# Fitting a nanobody to a TerB family protein

How does a binder grip a surface that is both greasy and charged? This site on a TerB family tellurite resistance protein is mostly helical, with leucines and tyrosines set among acidic, basic and amide side chains. A nanobody has to cover the nonpolar patches without leaving polar groups buried and unpaired.

Target sequence: MFNNIKTLFSKSDPSHTLEFEDEEIVPIAAAMVLLEVAWADHILQPEEIDLIESALIQLYGFDQIQAERVLKQAESEHKQSTGLHKFTRTLNEQLDIEEKVTLLTHLWRMNNLESASFHYEEHMIRKIADLLHLRHSEFIRAKLAAKQYQQP

Starting nanobody: QVQLVESGGGLVQPGGSLRLSCAASGSIFSLYTQGWYRQAPGKQRELVAHIYPGGGTKYADSVKGRFTISRDNAKNTVYLQMNSLKPEDTAVYYCNEERWPGYTYGARNAKVETSWGQGTQVTVSS

Here is the predicted structure of the unmutated complex.
């Protein structure tokens, strides 16, 4: 299968075609998932953007410029109404179960922050887990793992 | 506190292979970045490979195609498979773990906390 995330990102508007390295395909799909959950709260604040960028840096080892670039691309795809299916398909093709649980754990870590202004609804996190084909036990494992994580 | 113990180093002929292992304790291993670095005599420590919690890897250009980083989260162990070894790969190899303090507003500017193993010698010589 030669369709990749770069092709998916460009198909709705050729003028937004961007070239991405193969190592960026998974992080862009993850960023799209994080943003779709976050955009459910309507308006993102600067500190919420900072948290998403921090998650990308922690998950994929980006520097700040790379994280900003990936996030900007994901914002553009969201405005184009691309939908999550293409990005979750990429994640399902590239990640094993433990890597998916790790991604969901990071969603829960962000959701557990003491600042109430950045809060994903649990049903949105379940939707993501379902799209990633995670079992209920794996969803609960990610939730519990995030609680074990030491908060600053 | 995190402890990292490397093993698997040794003497090997050019063209040979070695597999390094690094066992971690005291860590939530699956949430953090693990890596391998190396230091040859008289040189600075350099990155060899990283493996990220989100499923990606990164390699130094000098080892791409020859080395493979992997991990087993159930065993809290990260591996470096080294193939087609060359004399210039001779070094002490260190594993590390990079941890972020959290997702606070200042986390993007927060200092990465790094734990290091004691190293294992790899020597590639005829």
């Amino acid at each position: 299968m030669f369709n990749n995330i770069k092709t998916l990102f460009s198909k709705s508007d050729p003028s937004h075609t961007l070239e991405f390295e193969d190592e960026e395909i998974v992080p862009i799909a993850a960023a799209m998932v994080l943003l779709e959950v976050a955009w459910a709260d309507h308006i993102l604040q600067p500190e919420e953007i900072d948290l998403i960028e921090s998650a990308l840096i922690q998950l994929y080892g980006f520097d700040q410029i790379q994280a900003e670039r990936v996030l900007k691309q994901a914002e553009s795809e969201h405005k184009q109404s691309t939908g999550l299916h293409k990005f979750t398909r990429t994640l399902n093709e590239q990640l094993d179960i433990e890597e998916k649980v790790t991604l969901l754990t990071h969603l829960w870590r962000m959701n557990n922050l003491e600042s109430a202004s950045f809060h994903y609804e649990e049903h949105m996190i379940r939707k993501i887990a379902d799209l990633l084909h995670l079992r209920h036990s794996e969803f609960i494992r990610a939730k519990l793992a995030a609680k074990q994580y030491q908060q600053p | 506190q995190v402890q990292l113990v490397e093993s698997g180093g040794g003497l090997v002929q050019p063209g040979g292979s070695l597999r390094l292992s690094c066992a971690a304790s005291g860590s939530i291993f699956s949430l953090y970045t693990q890596g391998w670095y190396r230091q040859a005599p008289g040189k600075q420590r350099e990155l060899v490979a990283h493996i990220y919690p989100g499923g990606g890897t990164k390699y130094a250009d000098s080892v791409k195609g020859r080395f493979t980083i992997s991990r087993d989260n159930a065993k809290n162990t990260v591996y470096l498979q080294m193939n087609s070894l060359k004399p210039e790969d001779t070094a002490v190899y260190y594993c590390n773990e990079e941890r972020w303090p959290g997702y606070t507003y200042g986390a993007r500017n927060a200092k990465v906390e790094t734990s290091w193993g004691q190293g294992t010698q790899v020597t590639v010589s005829s």

Residues are numbered sequentially along each chain, without an antibody numbering scheme. All structures and changes in binding here are computed predictions, not measurements. Each mutant is compared with the parent, the best design so far.

## 1. Y52R and Y103R

The binder's Tyr52, in CDR2, rests on target Tyr60 and Gly61. Its Tyr103, in CDR3, lies among target Leu51, Ala55, Met110 and Leu113 and hydrogen-bonds to His106. What is the verdict on two arginines?

Result: Predicted to be highly detrimental. No reliable binding mode emerges. A positive charge probably suits the greasy pocket poorly, especially beside target Arg109, though either edit could be responsible.

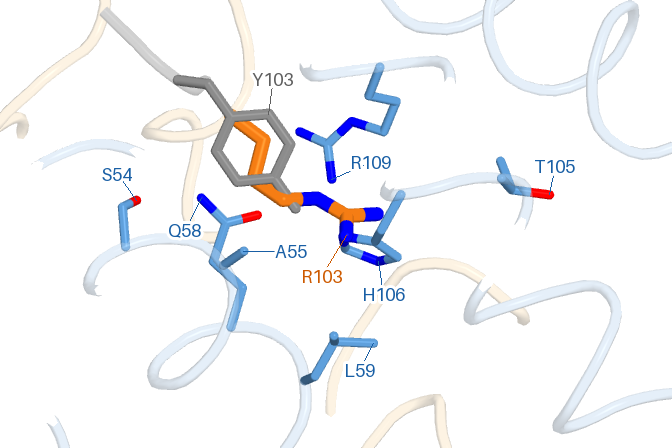
Y103R overlaid on the parent's pose near target Gln58, His106 and Arg109, with the old side chain gray, the new one orange and target residues blue. Only one of the repeated predictions is pictured each time, with dashes for its possible hydrogen bonds; a bond that most other predictions lack is treated as absent in the text.

## 2. G102N

The backbone of CDR3's Gly102 hydrogen-bonds to target Gln58. Would an asparagine mutant be preferred over the parent?

Result: No; neither is predicted to bind better. Asn102 loses that bond and only grazes target Pro152. Gains elsewhere, including a salt bridge from binder Arg108 to target Glu53, may offset the loss.

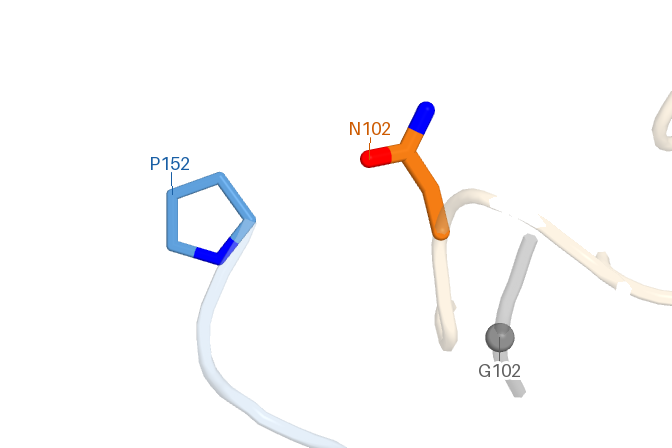
G102N beside target Pro152, with the old binder overlaid on the new pose.

## 3. I28V

CDR1's Ile28 leans on target Tyr149. Would swapping in valine improve our hit?

Result: No, it is predicted to be a lateral change. The shorter side chain loses touch with the target, suggesting that this contact contributes little here.

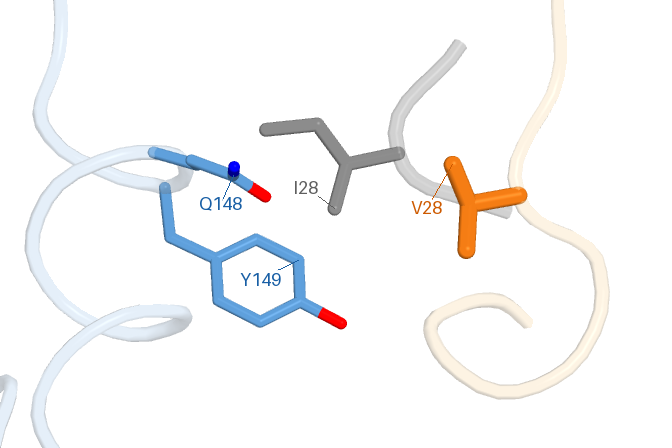
I28V near target Gln148 and Tyr149.

## 4. G56L and G102N

CDR2's Gly56 has no lasting contact with the target, while the binder's Gly102 bonds to target Gln58. Does this mutant lose affinity?

Result: No, it is predicted to gain affinity, and it becomes the parent. Leu56 settles against target Glu23, Pro27 and Tyr60, while Asn102 makes only glancing contacts. Since G102N alone was neutral, the gain probably comes from leucine covering exposed nonpolar surface.

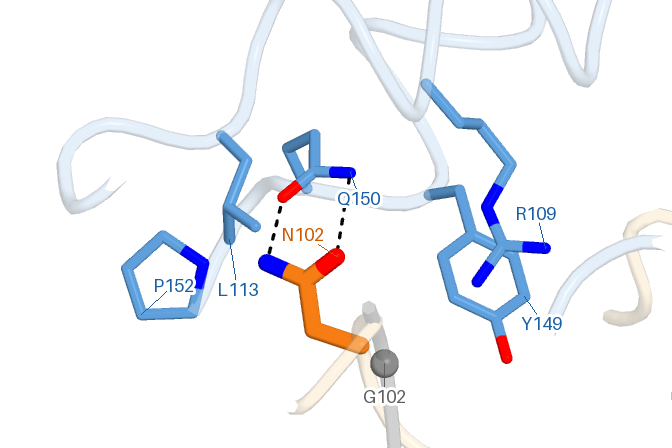
G102N near target Arg109, Leu113, Tyr149 and Gln150.

## 5. L56E

The binder's Leu56 now covers target Glu23, Pro27 and Tyr60. What is the verdict on glutamate?

Result: Severely detrimental in the prediction, with no dependable pose. The edit likely trades hydrophobic contact for repulsion from target Glu23.

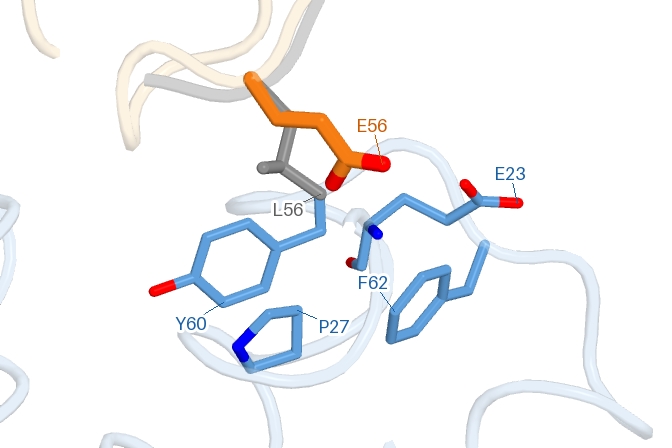
L56E overlaid on the parent's pose near target Glu23, Pro27 and Tyr60.

## 6. Y52N, P101L and Y105E

The binder's Tyr52 sits on target Tyr60 and Gly61. In CDR3, Pro101 brushes target Gln58, Arg109 and Tyr149, while Tyr105 contacts target Glu47 and Leu113 and bonds to the Ala116 backbone. Would this mutant be preferred?

Result: No, the parent is predicted to bind far better. The mutant finds no convincing placement. Losing two aromatic rings, loosening the loop and putting an acid near target Glu47 could all contribute.

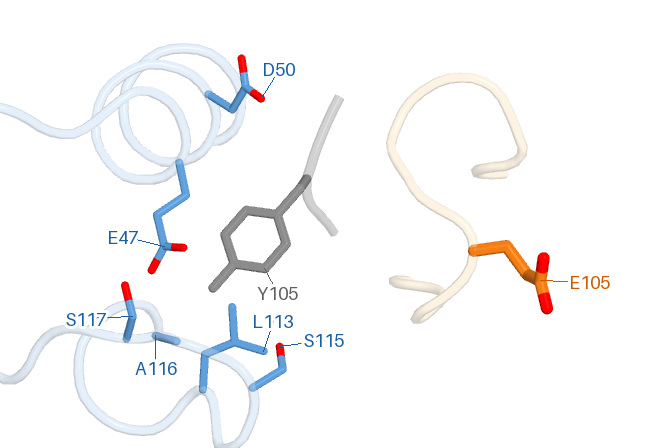
Y105E overlaid on the parent's pose near target Glu47, Leu113 and Ala116.

## 7. Y32N and G54V

CDR1's Tyr32 touches target Tyr149, and CDR2's Gly54 makes a backbone-to-backbone hydrogen bond with target Leu59. Would this swap improve our hit?

Result: No, a major setback is predicted, and the docking becomes uncertain. A branched valine may crowd the close backbone approach, but its effect cannot be separated from that of Y32N.

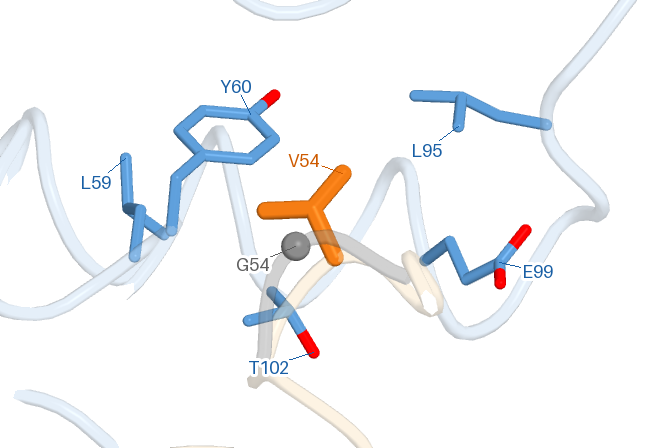
G54V near target Leu59, Tyr60 and Thr102.

## 8. Y32H

The binder's Tyr32, lying against target Tyr149, becomes a smaller ring. Does the mutant lose affinity?

Result: No, predicted affinity rises, and Y32H is carried forward. His32 only skims target Tyr149, but binder Asn102 now rests against that residue and hydrogen-bonds to its backbone. The smaller ring may leave room for CDR3 to settle.

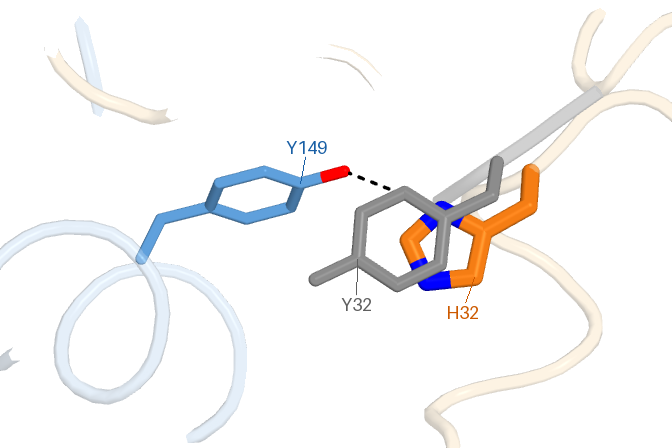
Y32H beside target Tyr149.

## 9. S30A, Y52R and N102L

The backbone of CDR1's Ser30 bonds to target Thr102. Binder Tyr52 covers target Tyr60 and Gly61, and binder Asn102 bonds to target Arg109 and the Tyr149 backbone. What is the verdict?

Result: Predicted to be strongly detrimental, leaving no credible pose. Leucine cannot make asparagine's side-chain hydrogen bonds, and Y52R also featured in mutant 1, so there are several suspects.

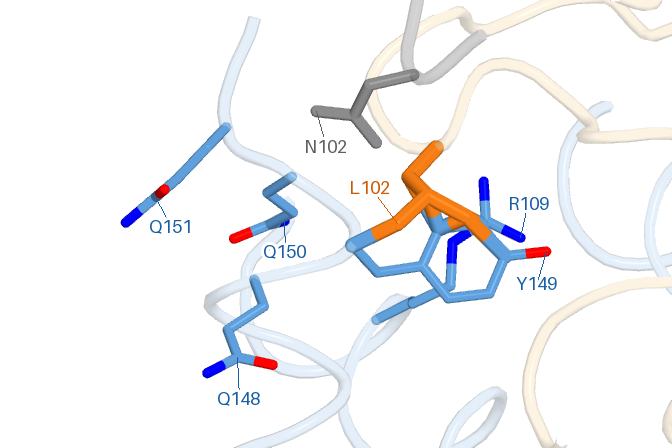
N102L near target Arg109, Tyr149 and Gln150.

## 10. G54H, L56I and N102P

On the binder, Gly54 pairs with the backbone of target Leu59, Leu56 covers target Pro27 and Tyr60, and Asn102 bonds to target Arg109 and Tyr149. Would this mutant be preferred?

Result: No, the parent is expected to bind much better. His54 keeps the backbone bond and adds bonds to target Tyr60 and Glu99, but Ile56 loses target Pro27 and Pro102 loses the asparagine's bonds. The nanobody moves, and its Tyr105 leaves target Leu51, Ala55 and Gln58. The new contacts apparently fail to repay those losses.

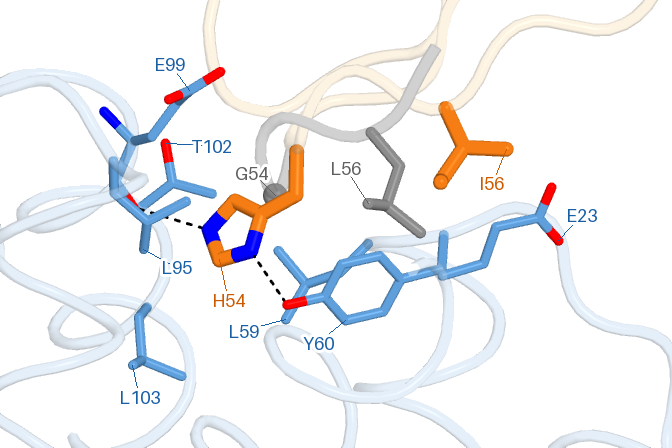
G54H and L56I near target Leu59, Tyr60 and Glu99.

## 11. S30E and G54A

Binder Ser30 and Gly54 both bond through their backbones, to target Thr102 and Leu59 respectively. Would this swap improve our hit?

Result: No, it is a large predicted setback, with no trustworthy pose. Glutamate may be repelled by target Glu98, or even a methyl group at binder position 54 may disturb the fit.

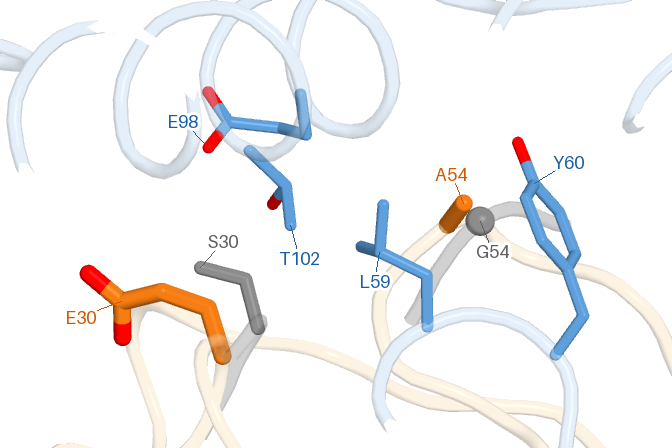
G54A and S30E near target Leu59, Glu98 and Thr102.

## 12. P53M

CDR2's Pro53 nestles against target Leu59. Does a methionine mutant lose affinity?

Result: Yes, a great deal of predicted affinity is lost. Met53 reaches target Gln58 and His106 as well as Leu59, but the binder repositions and its Tyr105 slips off target Ala55 and Gln58. Proline's compact, rigid ring probably holds the loop in a favorable shape.

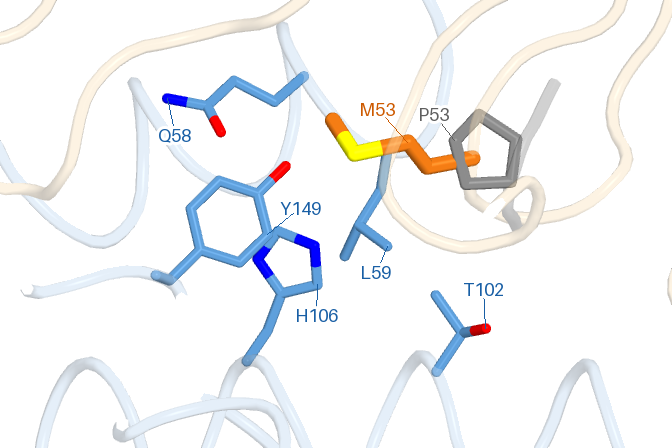
P53M near target Gln58, Leu59 and His106.

## 13. Y52V

The binder's Tyr52 spans target Tyr60 and Gly61. What is the verdict on valine?

Result: Detrimental, according to the prediction. Val52 touches target Leu59 and Tyr60 but no longer Gly61. A broad ring seems to cover this turn better than a small branched side chain.

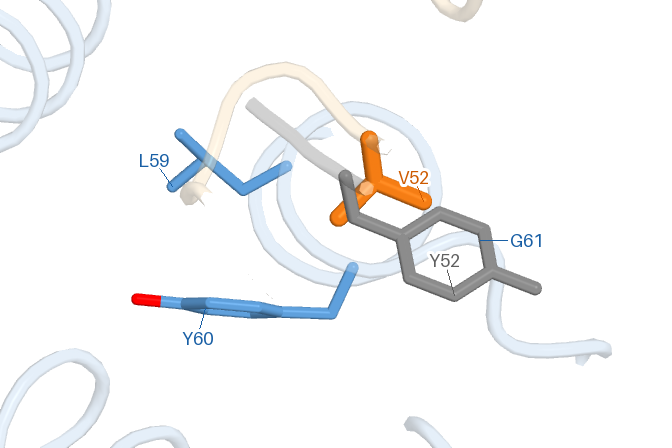
Y52V near target Leu59, Tyr60 and Gly61.

## 14. W100P, N102G and R108S

In CDR3, Trp100 lies on target Ile57 and Gln58, Asn102 bonds to target Arg109 and Tyr149, and Arg108 forms salt bridges with target Glu53 and Glu68. Would this mutant be preferred?

Result: No, the parent binds far better in the model. Pro100 touches target Gln58 and Tyr149 but gives up Ile57, Gly102 keeps only faint contacts, and Ser108 disengages. Packing, hydrogen bonds and charge pairing go together, so no single loss can be blamed.

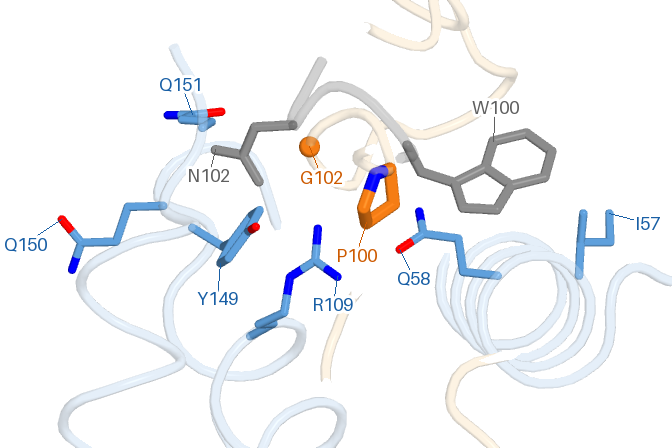
N102G and W100P near target Ile57, Gln58, Arg109 and Tyr149.

## 15. I28L and G55Y

Binder Ile28 now touches target Gln148, while CDR2's Gly55 just grazes target Tyr60 and Glu99. Would this swap improve our hit?

Result: No, the prediction is a sideways move. Leu28 spreads across target Ala145, Gln148 and Tyr149, and Tyr55 meets target Glu99. However, the binder shifts and its Asn102 lets go of target Tyr149, perhaps canceling the gains.

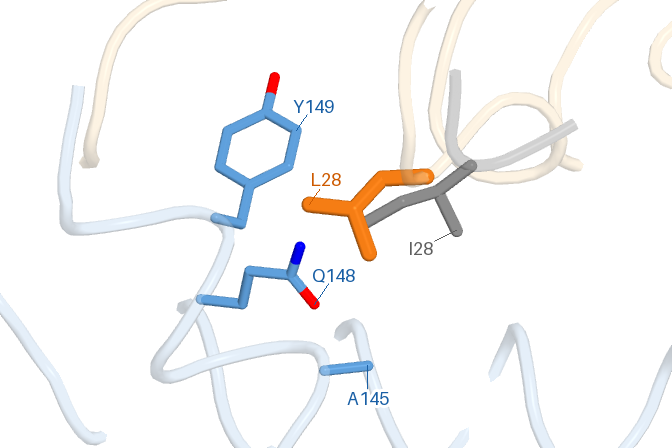
I28L near target Ala145, Gln148 and Tyr149.

## 16. P53T

The binder's Pro53, against target Leu59, becomes small and polar. Does the mutant lose affinity?

Result: Yes, the predicted loss is large. Thr53 hydrogen-bonds to target His106 and the Gln58 backbone, yet the complex rearranges, separating binder Asn102 from target Tyr149 and binder Tyr105 from target Ala55. As with methionine, new contacts seem a poor substitute for proline's shape.

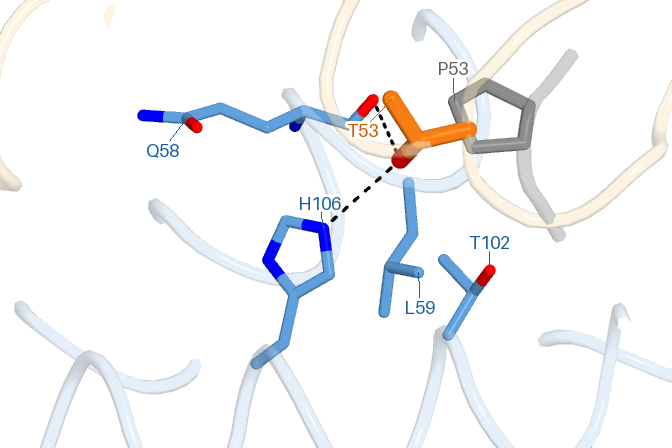
P53T near target Gln58, Leu59 and His106.

## 17. S27A, I28L and G106S

In CDR1, Ser27 makes no consistent contact and Ile28 touches target Gln148. The backbone of CDR3's Gly106 bonds to target Ser54. What is the verdict?

Result: Predicted to be beneficial, making this the new parent. Ala27 brushes target Gln148, Leu28 covers target Ala145, Gln148 and Tyr149, and Ser106 hydrogen-bonds to target Asp50. Binder Asn102, Tyr105 and Ala107 gain bonds to target Gln151, Gln58 and Ser54 respectively, though binder Arg108 loses target Glu68. Better packing and added hydrogen bonds plausibly help, but no edit is tested alone.

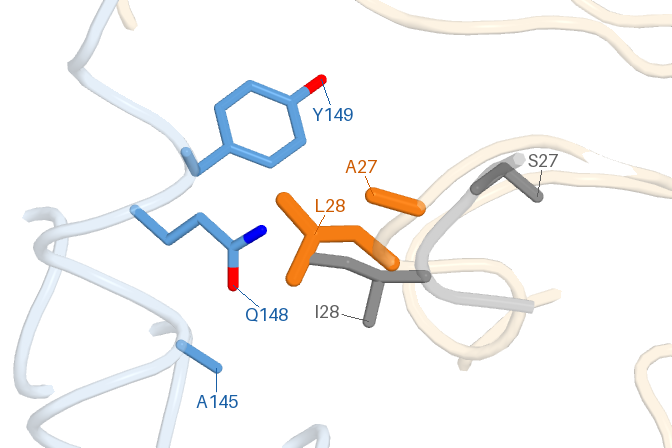
I28L and S27A near target Ala145, Gln148 and Tyr149.

## 18. L28N and N102Y

Binder Leu28 covers target Ala145, Gln148 and Tyr149, while binder Asn102 rests on target Tyr149 and bonds to the Gln151 backbone. Would this mutant be preferred?

Result: No, the parent is predicted to bind much better. Asn28 makes only light contact, Tyr102 moves to target Pro152, and binder Tyr105 loses target Ser54, Ala55 and Gln58. Since trimming position 28 was harmless in mutant 3, the bulky Tyr102 may be the bigger problem, though the edits are not separated.

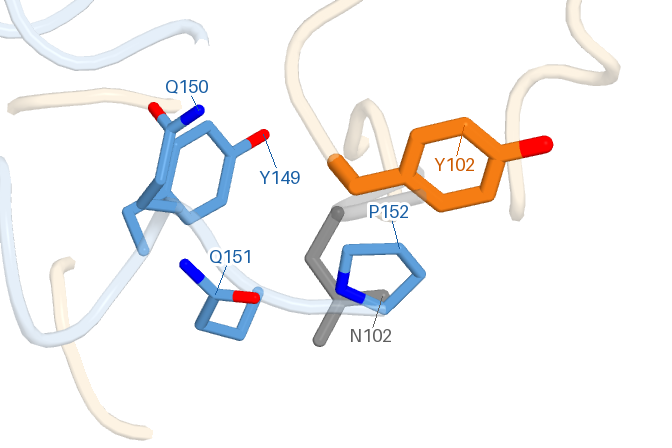
N102Y near target Tyr149, Gln151 and Pro152.

## The best design

Mutant 17 is the best overall, carrying S27A, I28L, Y32H, G56L, G102N and G106S. It is predicted to bind far better than the starting nanobody, with a confidently modelled interface.

Final sequence: QVQLVESGGGLVQPGGSLRLSCAASGALFSLHTQGWYRQAPGKQRELVAHIYPGGLTKYADSVKGRFTISRDNAKNTVYLQMNSLKPEDTAVYYCNEERWPNYTYSARNAKVETSWGQGTQVTVSS

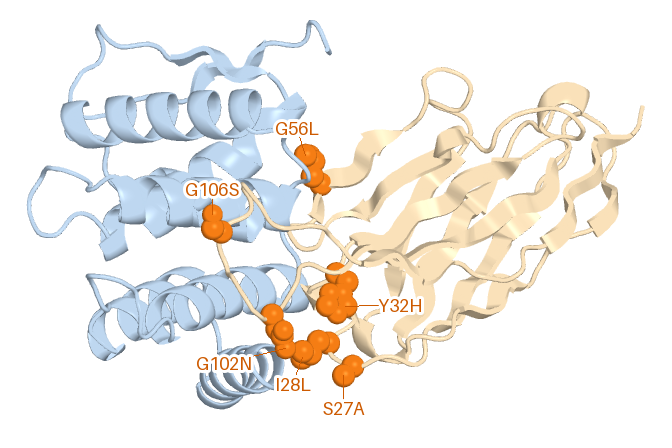
The final complex, with the target pale blue, the binder pale orange and side chains that differ from the start shown as orange spheres.

## What this target wants

In CDR2, the predictions favor an aromatic Tyr52 over target Tyr60 and Gly61, a rigid Pro53 against target Leu59, and a hydrophobic Leu56 beside target Tyr60. Gly54 pairs with the target backbone and looks safest left alone, although it is only ever replaced alongside other edits.

In CDR3, they favor a tyrosine in the pocket lined by target Leu51, Ala55, Met110 and Leu113, bonding to His106. Binder Tyr103 fills it at the start and Tyr105 at the end. Around it, the binder's Trp100 covers target Ile57 and Gln58, Ser106 offers a hydroxyl to target Asp50, and Arg108 pairs with target Asp50 and Glu53.

Around target Tyr149, the favored arrangement combines the binder's nonpolar Leu28 and Leu31 with a compact His32 and a hydrogen-bonding Asn102.

The predictions argue most directly against an acid at binder position 56, replacing Pro53 and shrinking Tyr52. They also caution against extra contacts that come at the cost of unseating Tyr105.